# Swaps in a nanobody against a bacterial DUF4160 domain-containing protein

The starting design was a 116-residue nanobody that sat across a helical face of its target, a bacterial DUF4160 domain-containing protein, and reached onto a neighbouring strand and loop. Every structure and binding effect described here was predicted by computation, not measured.

Target sequence: MPTILNINGFRFVIWPSDHEPPHVHVFKGKGEAKVYIGSGEMAPSFVLIHDLTKREARQIWDIVAEHQNQLLNAWEGIHGNLDN

Starting nanobody: QVQLQESGGGLVQAGGSLRLSCVASGRSISDDAVVWFRQAPGKERKFVAAIGDRVTSYAESVKGRFTISRDNAKNTVHLQMNSLKPEDTAVYYCHSLDFETLEQYWGKGTQVTVSS

Co-folded model of the target and the binder:
């Protein structure tokens, strides 16, 4: 299970079994979130948040936005062409 | 009742500037991700710019020309639009996402018209 990023205690994971649209799973302790990564034409957006504070959610959003291209490249590397 | 109100739109010649504001009432948006979208007639709504806590993101078509910023003391987010082009003509919408509840809020939009 590839961890793509590990920043500020958050682990950002893309699972091979995940389906479009491109998203990342985020874990910290008991907390988890699912975030659509977005693109150069779409901002990141949350799908779910569980056992995370508002401050943690803000940090996650900023990290996904700041690393959007890296996360999209990782998604494509795991799932191949996004058109598929 | 939560409301987002956009302002600052209008008619401007190509190459000009406008500053849009999105003022929230009924709740604080200081903890939200705030996003500007735009919709030209007959087109789909498209992403323009977003601001989180300290990170900003821009559509490629506006990078270097538009700047998003926030003034939390006034519960307001701004979009500074420079070097405007006719293709920037659209209704501009402000959107916020409550990170705690995942509720989304939209403004009614403000018209920007850029003439050549």
């Amino acid at each position: 299970m590839p961890t793509i990023l590990n920043i500020n205690g958050f682990r950002f994971v893309i699972w091979p079994s995940d389906h479009e649209p491109p998203h990342v799973h985020v874990f910290k302790g008991k907390g988890e979130a699912k975030v659509y990564i977005g693109s150069g034409e779409m901002a990141p957006s949350f799908v779910l948040i569980h056992d995370l504070t508002k401050r943690e959610a803000r940090q996650i959003w900023d990290i996904v936005a700041e690393h959007q291209n890296q996360l999209l490249n990782a998604w494509e590397g795991i799932h191949g062409n996004l058109d598929n | 009742q939560v409301q987002l109100q956009e302002s600052g739109g209008g008619l401007v010649q190509a190459g000009g500037s406008l500053r849009l504001s999105c003022v929230a009432s009924g709740r604080s948006i200081s903890d939200d991700a705030v996003v500007w979208f735009r919709q030209a007639p007959g087109k789909e709504r498209k992403f323009v710019a977003a601001i989180g806590d300290r990170v900003t993101s821009y559509a490629e078509s506006v990078k270097g020309r538009f700047t998003i910023s926030r003034d939390n003391a006034k519960n307001t987010v701004h979009l500074q639009m420079n070097s405007l082009k006719p293709e920037d003509t659209a209704v501009y919408y402000c959107h916020s996402l409550d990170f705690e509840t995942l509720e989304q809020y939209w403004g009614k939009g403000t018209q920007v018209t850029v003439s050549s």

Numbering is sequential along each chain and follows no antibody scheme. At the centre, the binder's A33, A50 and F99 gathered around target W61, with F99 also lying against target F46, A57 and R58. Binder D31 and E100 formed salt bridges with target R58 and K54, respectively. In CDR2, the backbone of D53, R54 and V55 hydrogen-bonded to target D62. Further out, the binder's framework residue F47 covered target E41, M42 and A43, while L102 of CDR3 rested on target I49.

## G52N

When it came to G52N, predicted binding got far worse. The binder's glycine, in CDR2, had only grazed target W61 and D62, and with asparagine there the nanobody could not be placed reliably. That left no new contacts to inspect. Glycine takes little room and allows unusual backbone angles, and either property may have mattered just ahead of the stretch that held target D62. The starting design was kept.

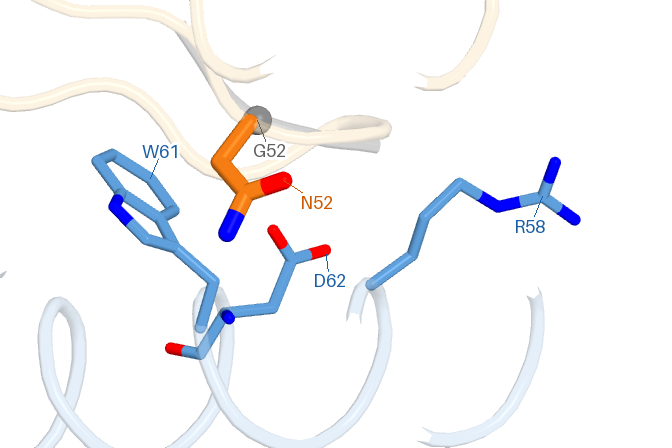
G52N laid onto the earlier design's pose, with the old residue in gray, the new side chain in orange and target R58, W61 and D62 in blue. Dashes in these pictures mark polar contacts in a single prediction; some don't hold up in repeat predictions, and the text doesn't count them.

## S57T

The binder was changed by S57T, and what followed was an improvement in predicted binding. The CDR2 serine had made no lasting contact, whereas threonine settled against target A65. Threonine keeps the hydroxyl and adds a methyl group, which plausibly suited that small nonpolar spot on the helix. Elsewhere, binder R54 gained a salt bridge with target E66, and binder F99 reached target I49. This mutant became the best design so far.

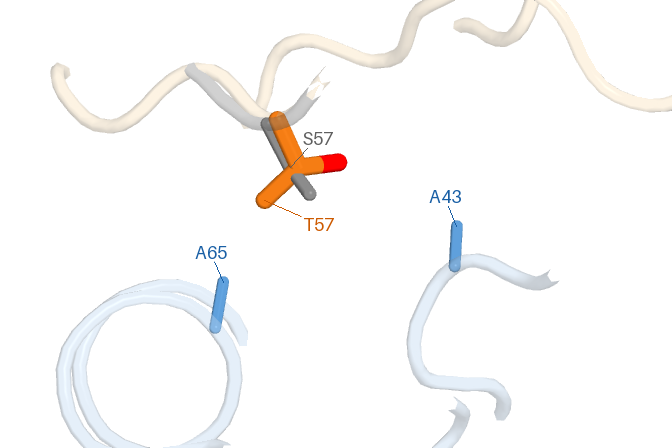
S57T with target A43 and A65.

## S30D

It seemed that S30D left predicted affinity about where it was. Serine and aspartate alike only brushed target R58 from this CDR1 position. An acid can pair well with arginine, but this one formed no salt bridge, probably because it lay too far out. The swap was not kept.

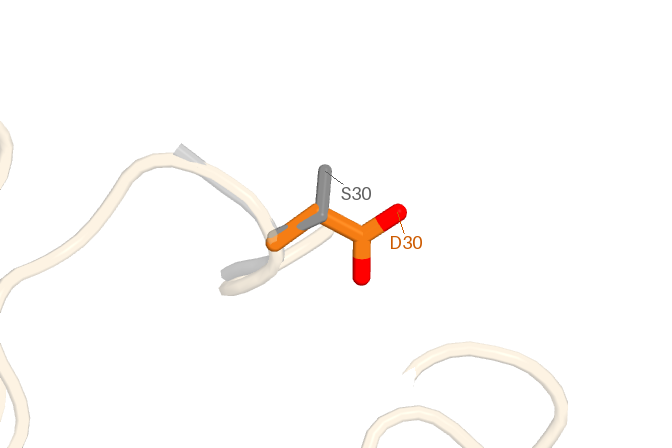
S30D, with no target residue near enough to be drawn.

## L102D

Between the best design so far and the L102D mutant, the better predicted binder was the existing design. The binder's leucine had lain against target I49, on the strand, and aspartate hardly reached it. A short, charged side chain is a poor partner for isoleucine, so the loss of a hydrophobic contact was the likely cost.

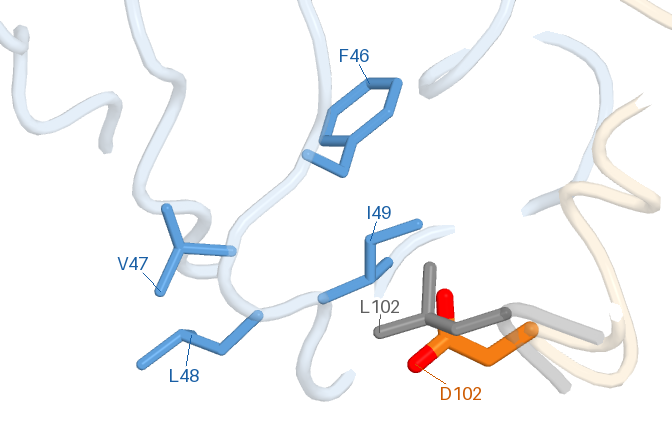
L102D beside target F46, V47, L48 and I49.

## L102E

The L102E mutant's modelled binding fell short of the best design so far. Glutamate, one methylene longer than aspartate, made only glancing contact with target L48 and I49. Extra length did not rescue an acid here, which suggested that leucine's nonpolar bulk was what counted. Leucine stayed.

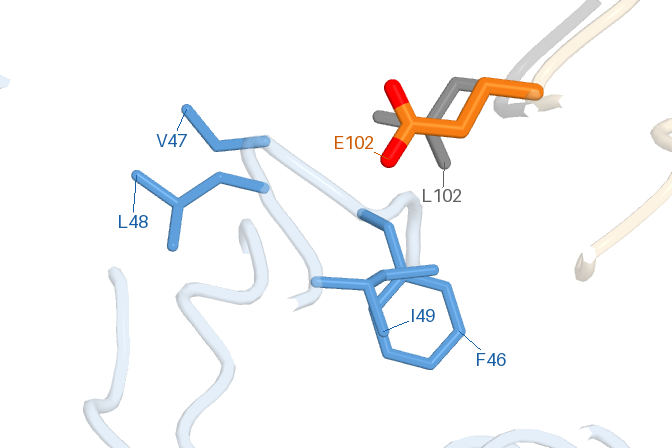
L102E beside target F46, V47, L48 and I49.

## V55H

With V55H, computed binding got much worse. The binder's valine had fitted against target D62, A65 and E66 while its backbone hydrogen-bonded to D62. The histidine mutant gave no trustworthy complex and was dropped. A reasonable inference was that the ring needed more space than the helix allowed.

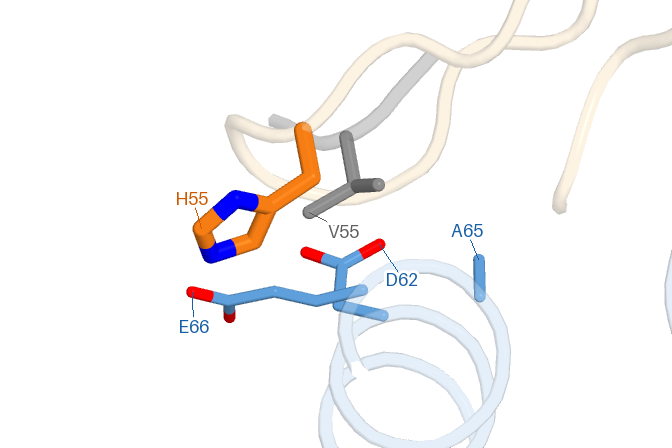
V55H with target D62, A65 and E66.

## R54T+V55R+L102R

Changing the binder by R54T+V55R+L102R brought a severe impairment in predicted binding, and no dependable placement emerged. The swaps removed the arginine that had paired with target E66, put a long side chain where valine had met the helix, and replaced the leucine on target I49 with a charge. Arginine might have looked attractive near the target's acidic D62 and E66, but opposite charges help only if the side chain fits. The blame could not be divided among the three, and none was kept.

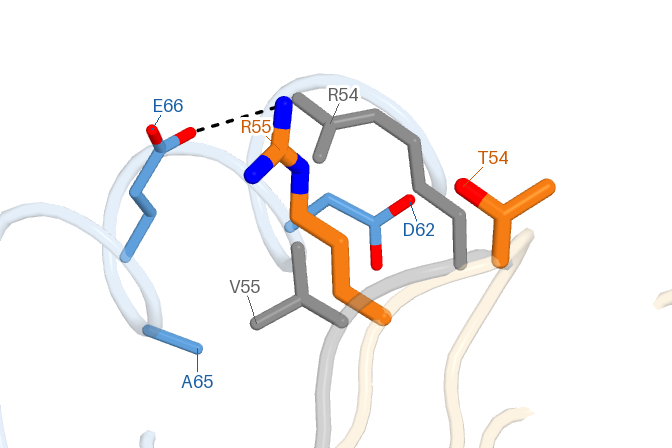
The V55R and R54T swaps with target D62, A65 and E66.

## R27G+S30G+A59V

R27G+S30G+A59V appeared to leave expected affinity essentially unchanged. In CDR1, the glycines removed both a positive charge near target K54 and a faint contact with target R58. In CDR2, valine skimmed target G40 and E41, where alanine had skimmed only G40. All three positions looked peripheral, although opposing effects could have cancelled. The swaps were not carried forward.

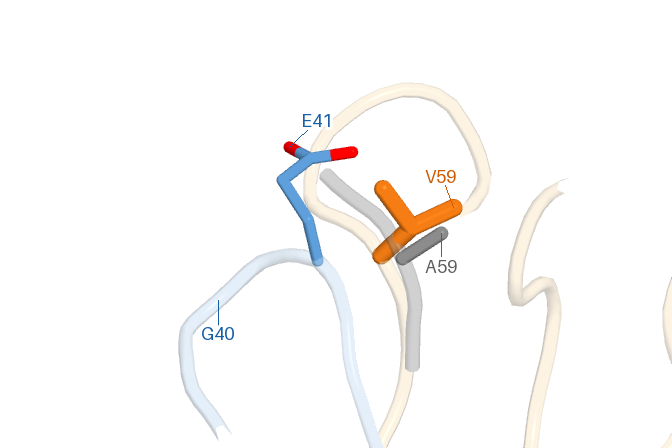
The A59V swap with target G40 and E41.

## D53K

Of the D53K mutant and the best design so far, the latter was by far the better predicted binder. The binder's aspartate had lain against target R58, at the price of sitting near the like-charged target D62. Lysine kept the R58 contact and the backbone hydrogen bond to D62, but now set a positive charge beside the arginine. The bridge from binder R54 to target E66 also disappeared, as did the contact of binder F99 with target I49. Of the two target charges, R58 apparently mattered more to this side chain.

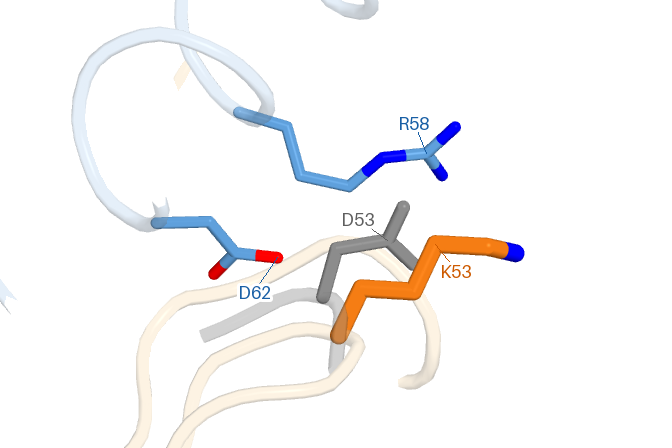
D53K with target R58 and D62.

## V55A

In predicted binding, the V55A mutant outperformed the best design so far. Alanine kept the backbone hydrogen bond to target D62 and still touched D62 and E66, giving up A65. Further away, binder V35 came against target A43, and binder E60 made a main-chain hydrogen bond with the backbone of target G40. Binder R54 lost its bridge to target E66, and binder F99 lost target I49.

The smaller side chain may have let the nanobody settle closer to the target's loop, which fitted the poor showing of histidine and of the mutant carrying arginine here. V55A was carried forward with S57T.

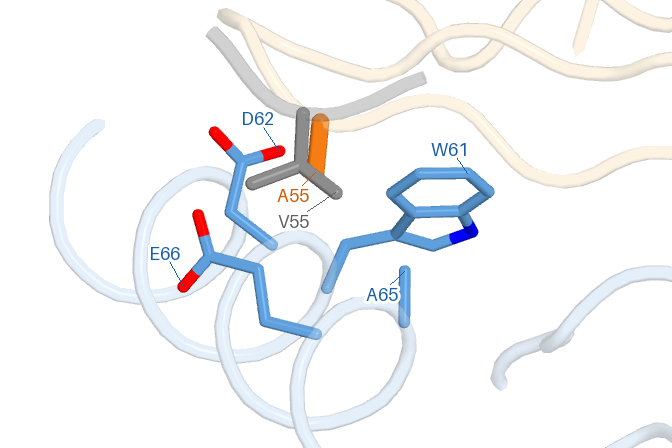
V55A with target W61, D62, A65 and E66.

## D31T+V35P+L97R

As for D31T+V35P+L97R, modelled binding got worse. Binder T31 still touched target R58 but lost the salt bridge, along with the contact to target K54. Proline gave up valine's contact with target A43, and binder L102 lost a contact with target L48. Binder R97 did hydrogen-bond to the backbone of target F46, a residue leucine had scarcely reached. The losses presumably outweighed that gain, though no single swap could be held responsible, and the set was discarded.

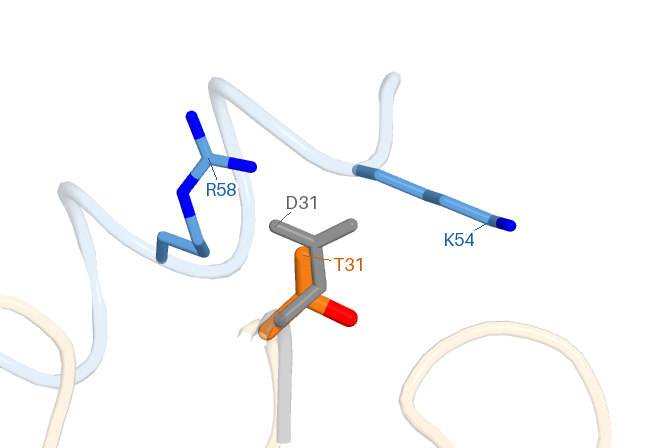
The D31T swap with target K54 and R58.

## V35L

The binder received V35L, and weaker predicted binding followed. Its valine had sat against target A43, yet the larger leucine made only marginal contact. A longer side chain does not guarantee a closer fit, and valine's compact, β-branched shape may have suited the space better. Valine was retained.

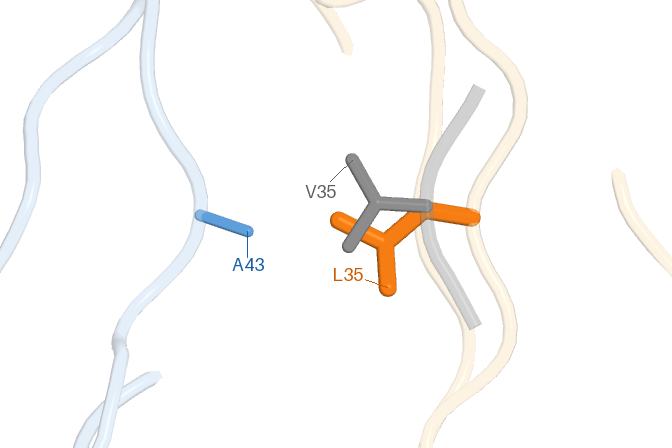
V35L with target A43.

## D53E

D53E seemed to leave computed affinity much as it was. The binder's longer glutamate formed a salt bridge with target R58 and preserved the backbone hydrogen bond to target D62, while remaining near that residue's negative charge. The contacts did not explain why the new bridge brought no clear gain. Unlike lysine, glutamate was tolerated, but the best design so far stood.

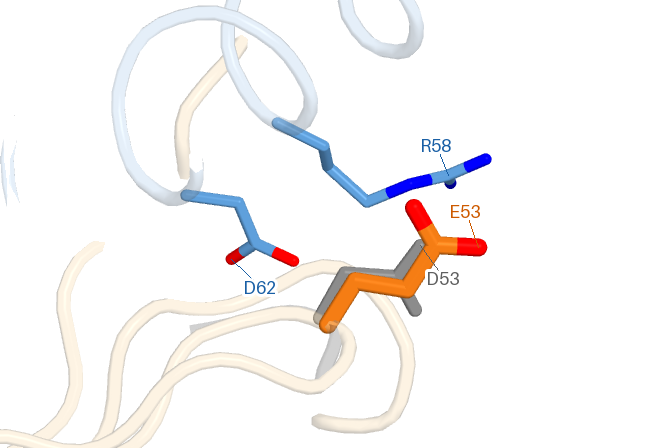
D53E with target R58 and D62.

## D31E

Of the best design so far and the D31E mutant, neither was clearly the better predicted binder. The binder's aspartate had touched target K54 and R58 but bridged only to R58. Glutamate bridged to both, though it lay snugly against R58 alone, and binder D98 also paired with target K54. Salt bridges often yield little once the cost of shedding water is paid, which may have applied here. This mutant was not adopted.

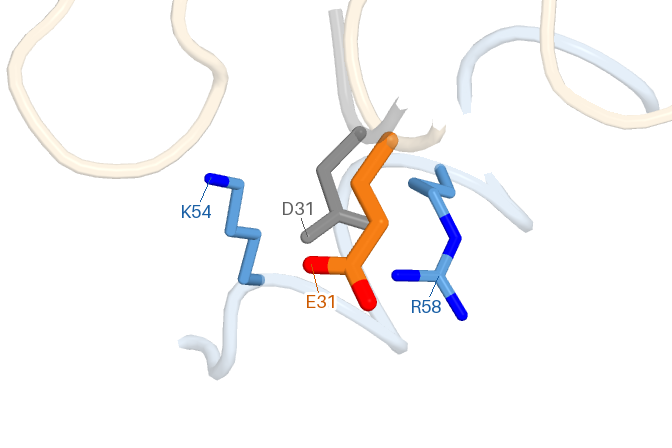
D31E with target K54 and R58.

## A33Q+A55R+E100D

The A33Q+A55R+E100D mutant's predicted binding fell far below that of the best design so far, and its position on the target was too uncertain to read contacts from. The swaps put a polar amide where alanine had met target W61, shortened the acid that had paired with target K54, and placed arginine at binder position 55. Crowding at 55 was a natural suspect, given the earlier bulky residues there, but this mutant did not isolate it. None of the swaps was kept.

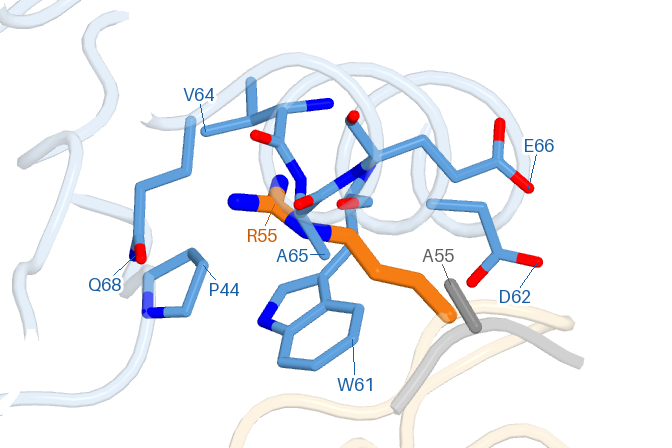
The A55R swap laid onto the earlier design's pose, with target P44, W61, D62, V64, A65, E66 and Q68.

## D31E+A33L+D53E

When it came to D31E+A33L+D53E, predicted binding got better. Binder E31 lay against target K54 and R58 and bridged to both, while binder E53 bridged to R58 and kept its backbone bond to target D62. Binder L33 met target W61, as alanine had, but with more nonpolar surface to offer the indole ring. Binder D98 gained a bridge to target K54, whereas binder V35 and L102 lost their contacts with target A43 and L48, respectively.

Each glutamate alone had made little difference, which pointed to the leucine or to cooperation among the swaps. A33L was never tested alone, so the two readings could not be separated. All three swaps were kept.

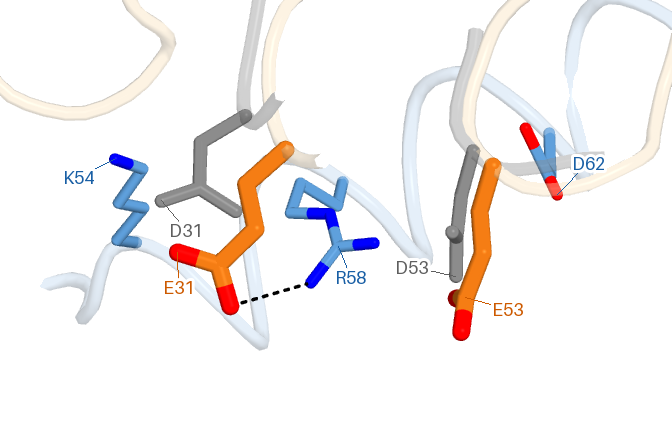
The D31E and D53E swaps with target K54, R58 and D62.

## The final design and what the target wanted

The best design overall carried D31E+A33L+D53E+V55A+S57T. It was predicted to bind far better than the start, with a confidently modelled interface.

Final nanobody: QVQLQESGGGLVQAGGSLRLSCVASGRSISEDLVVWFRQAPGKERKFVAAIGERATTYAESVKGRFTISRDNAKNTVHLQMNSLKPEDTAVYYCHSLDFETLEQYWGKGTQVTVSS

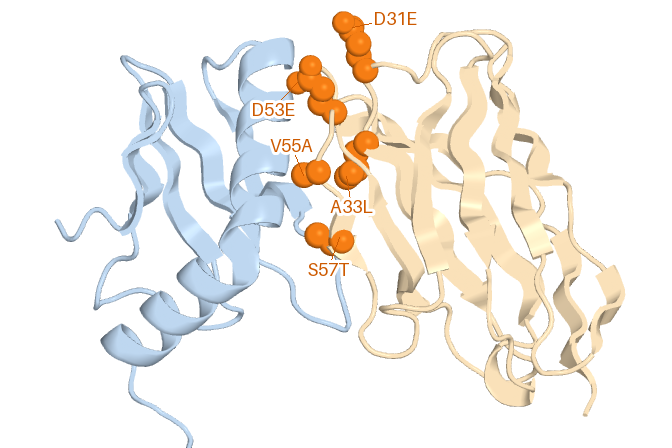
The whole final complex, with the target in pale blue, the binder in pale orange and the side chains that differ from the start as orange spheres.

The predictions favored a nonpolar centre around target W61, supplied by binder L33, A50 and F99, with binder F47 on the target's loop and L102 on target I49. The roles of F47, A50 and F99 rested on contacts alone, since they were never swapped. Beside that centre, the target's K54 and R58 were best met by acids, at binder positions 31, 53, 98 and 100, although extra salt bridges alone gave no clear gain. Along the helix, the favored CDR2 held its backbone against target D62, with glycine at 52, alanine at 55, and threonine at 57 reaching target A65.

The predictions disfavored asparagine at binder position 52, a positive charge at 53, bulk at 55, leucine in place of valine at 35, and an acid in place of the hydrophobic residue at 102.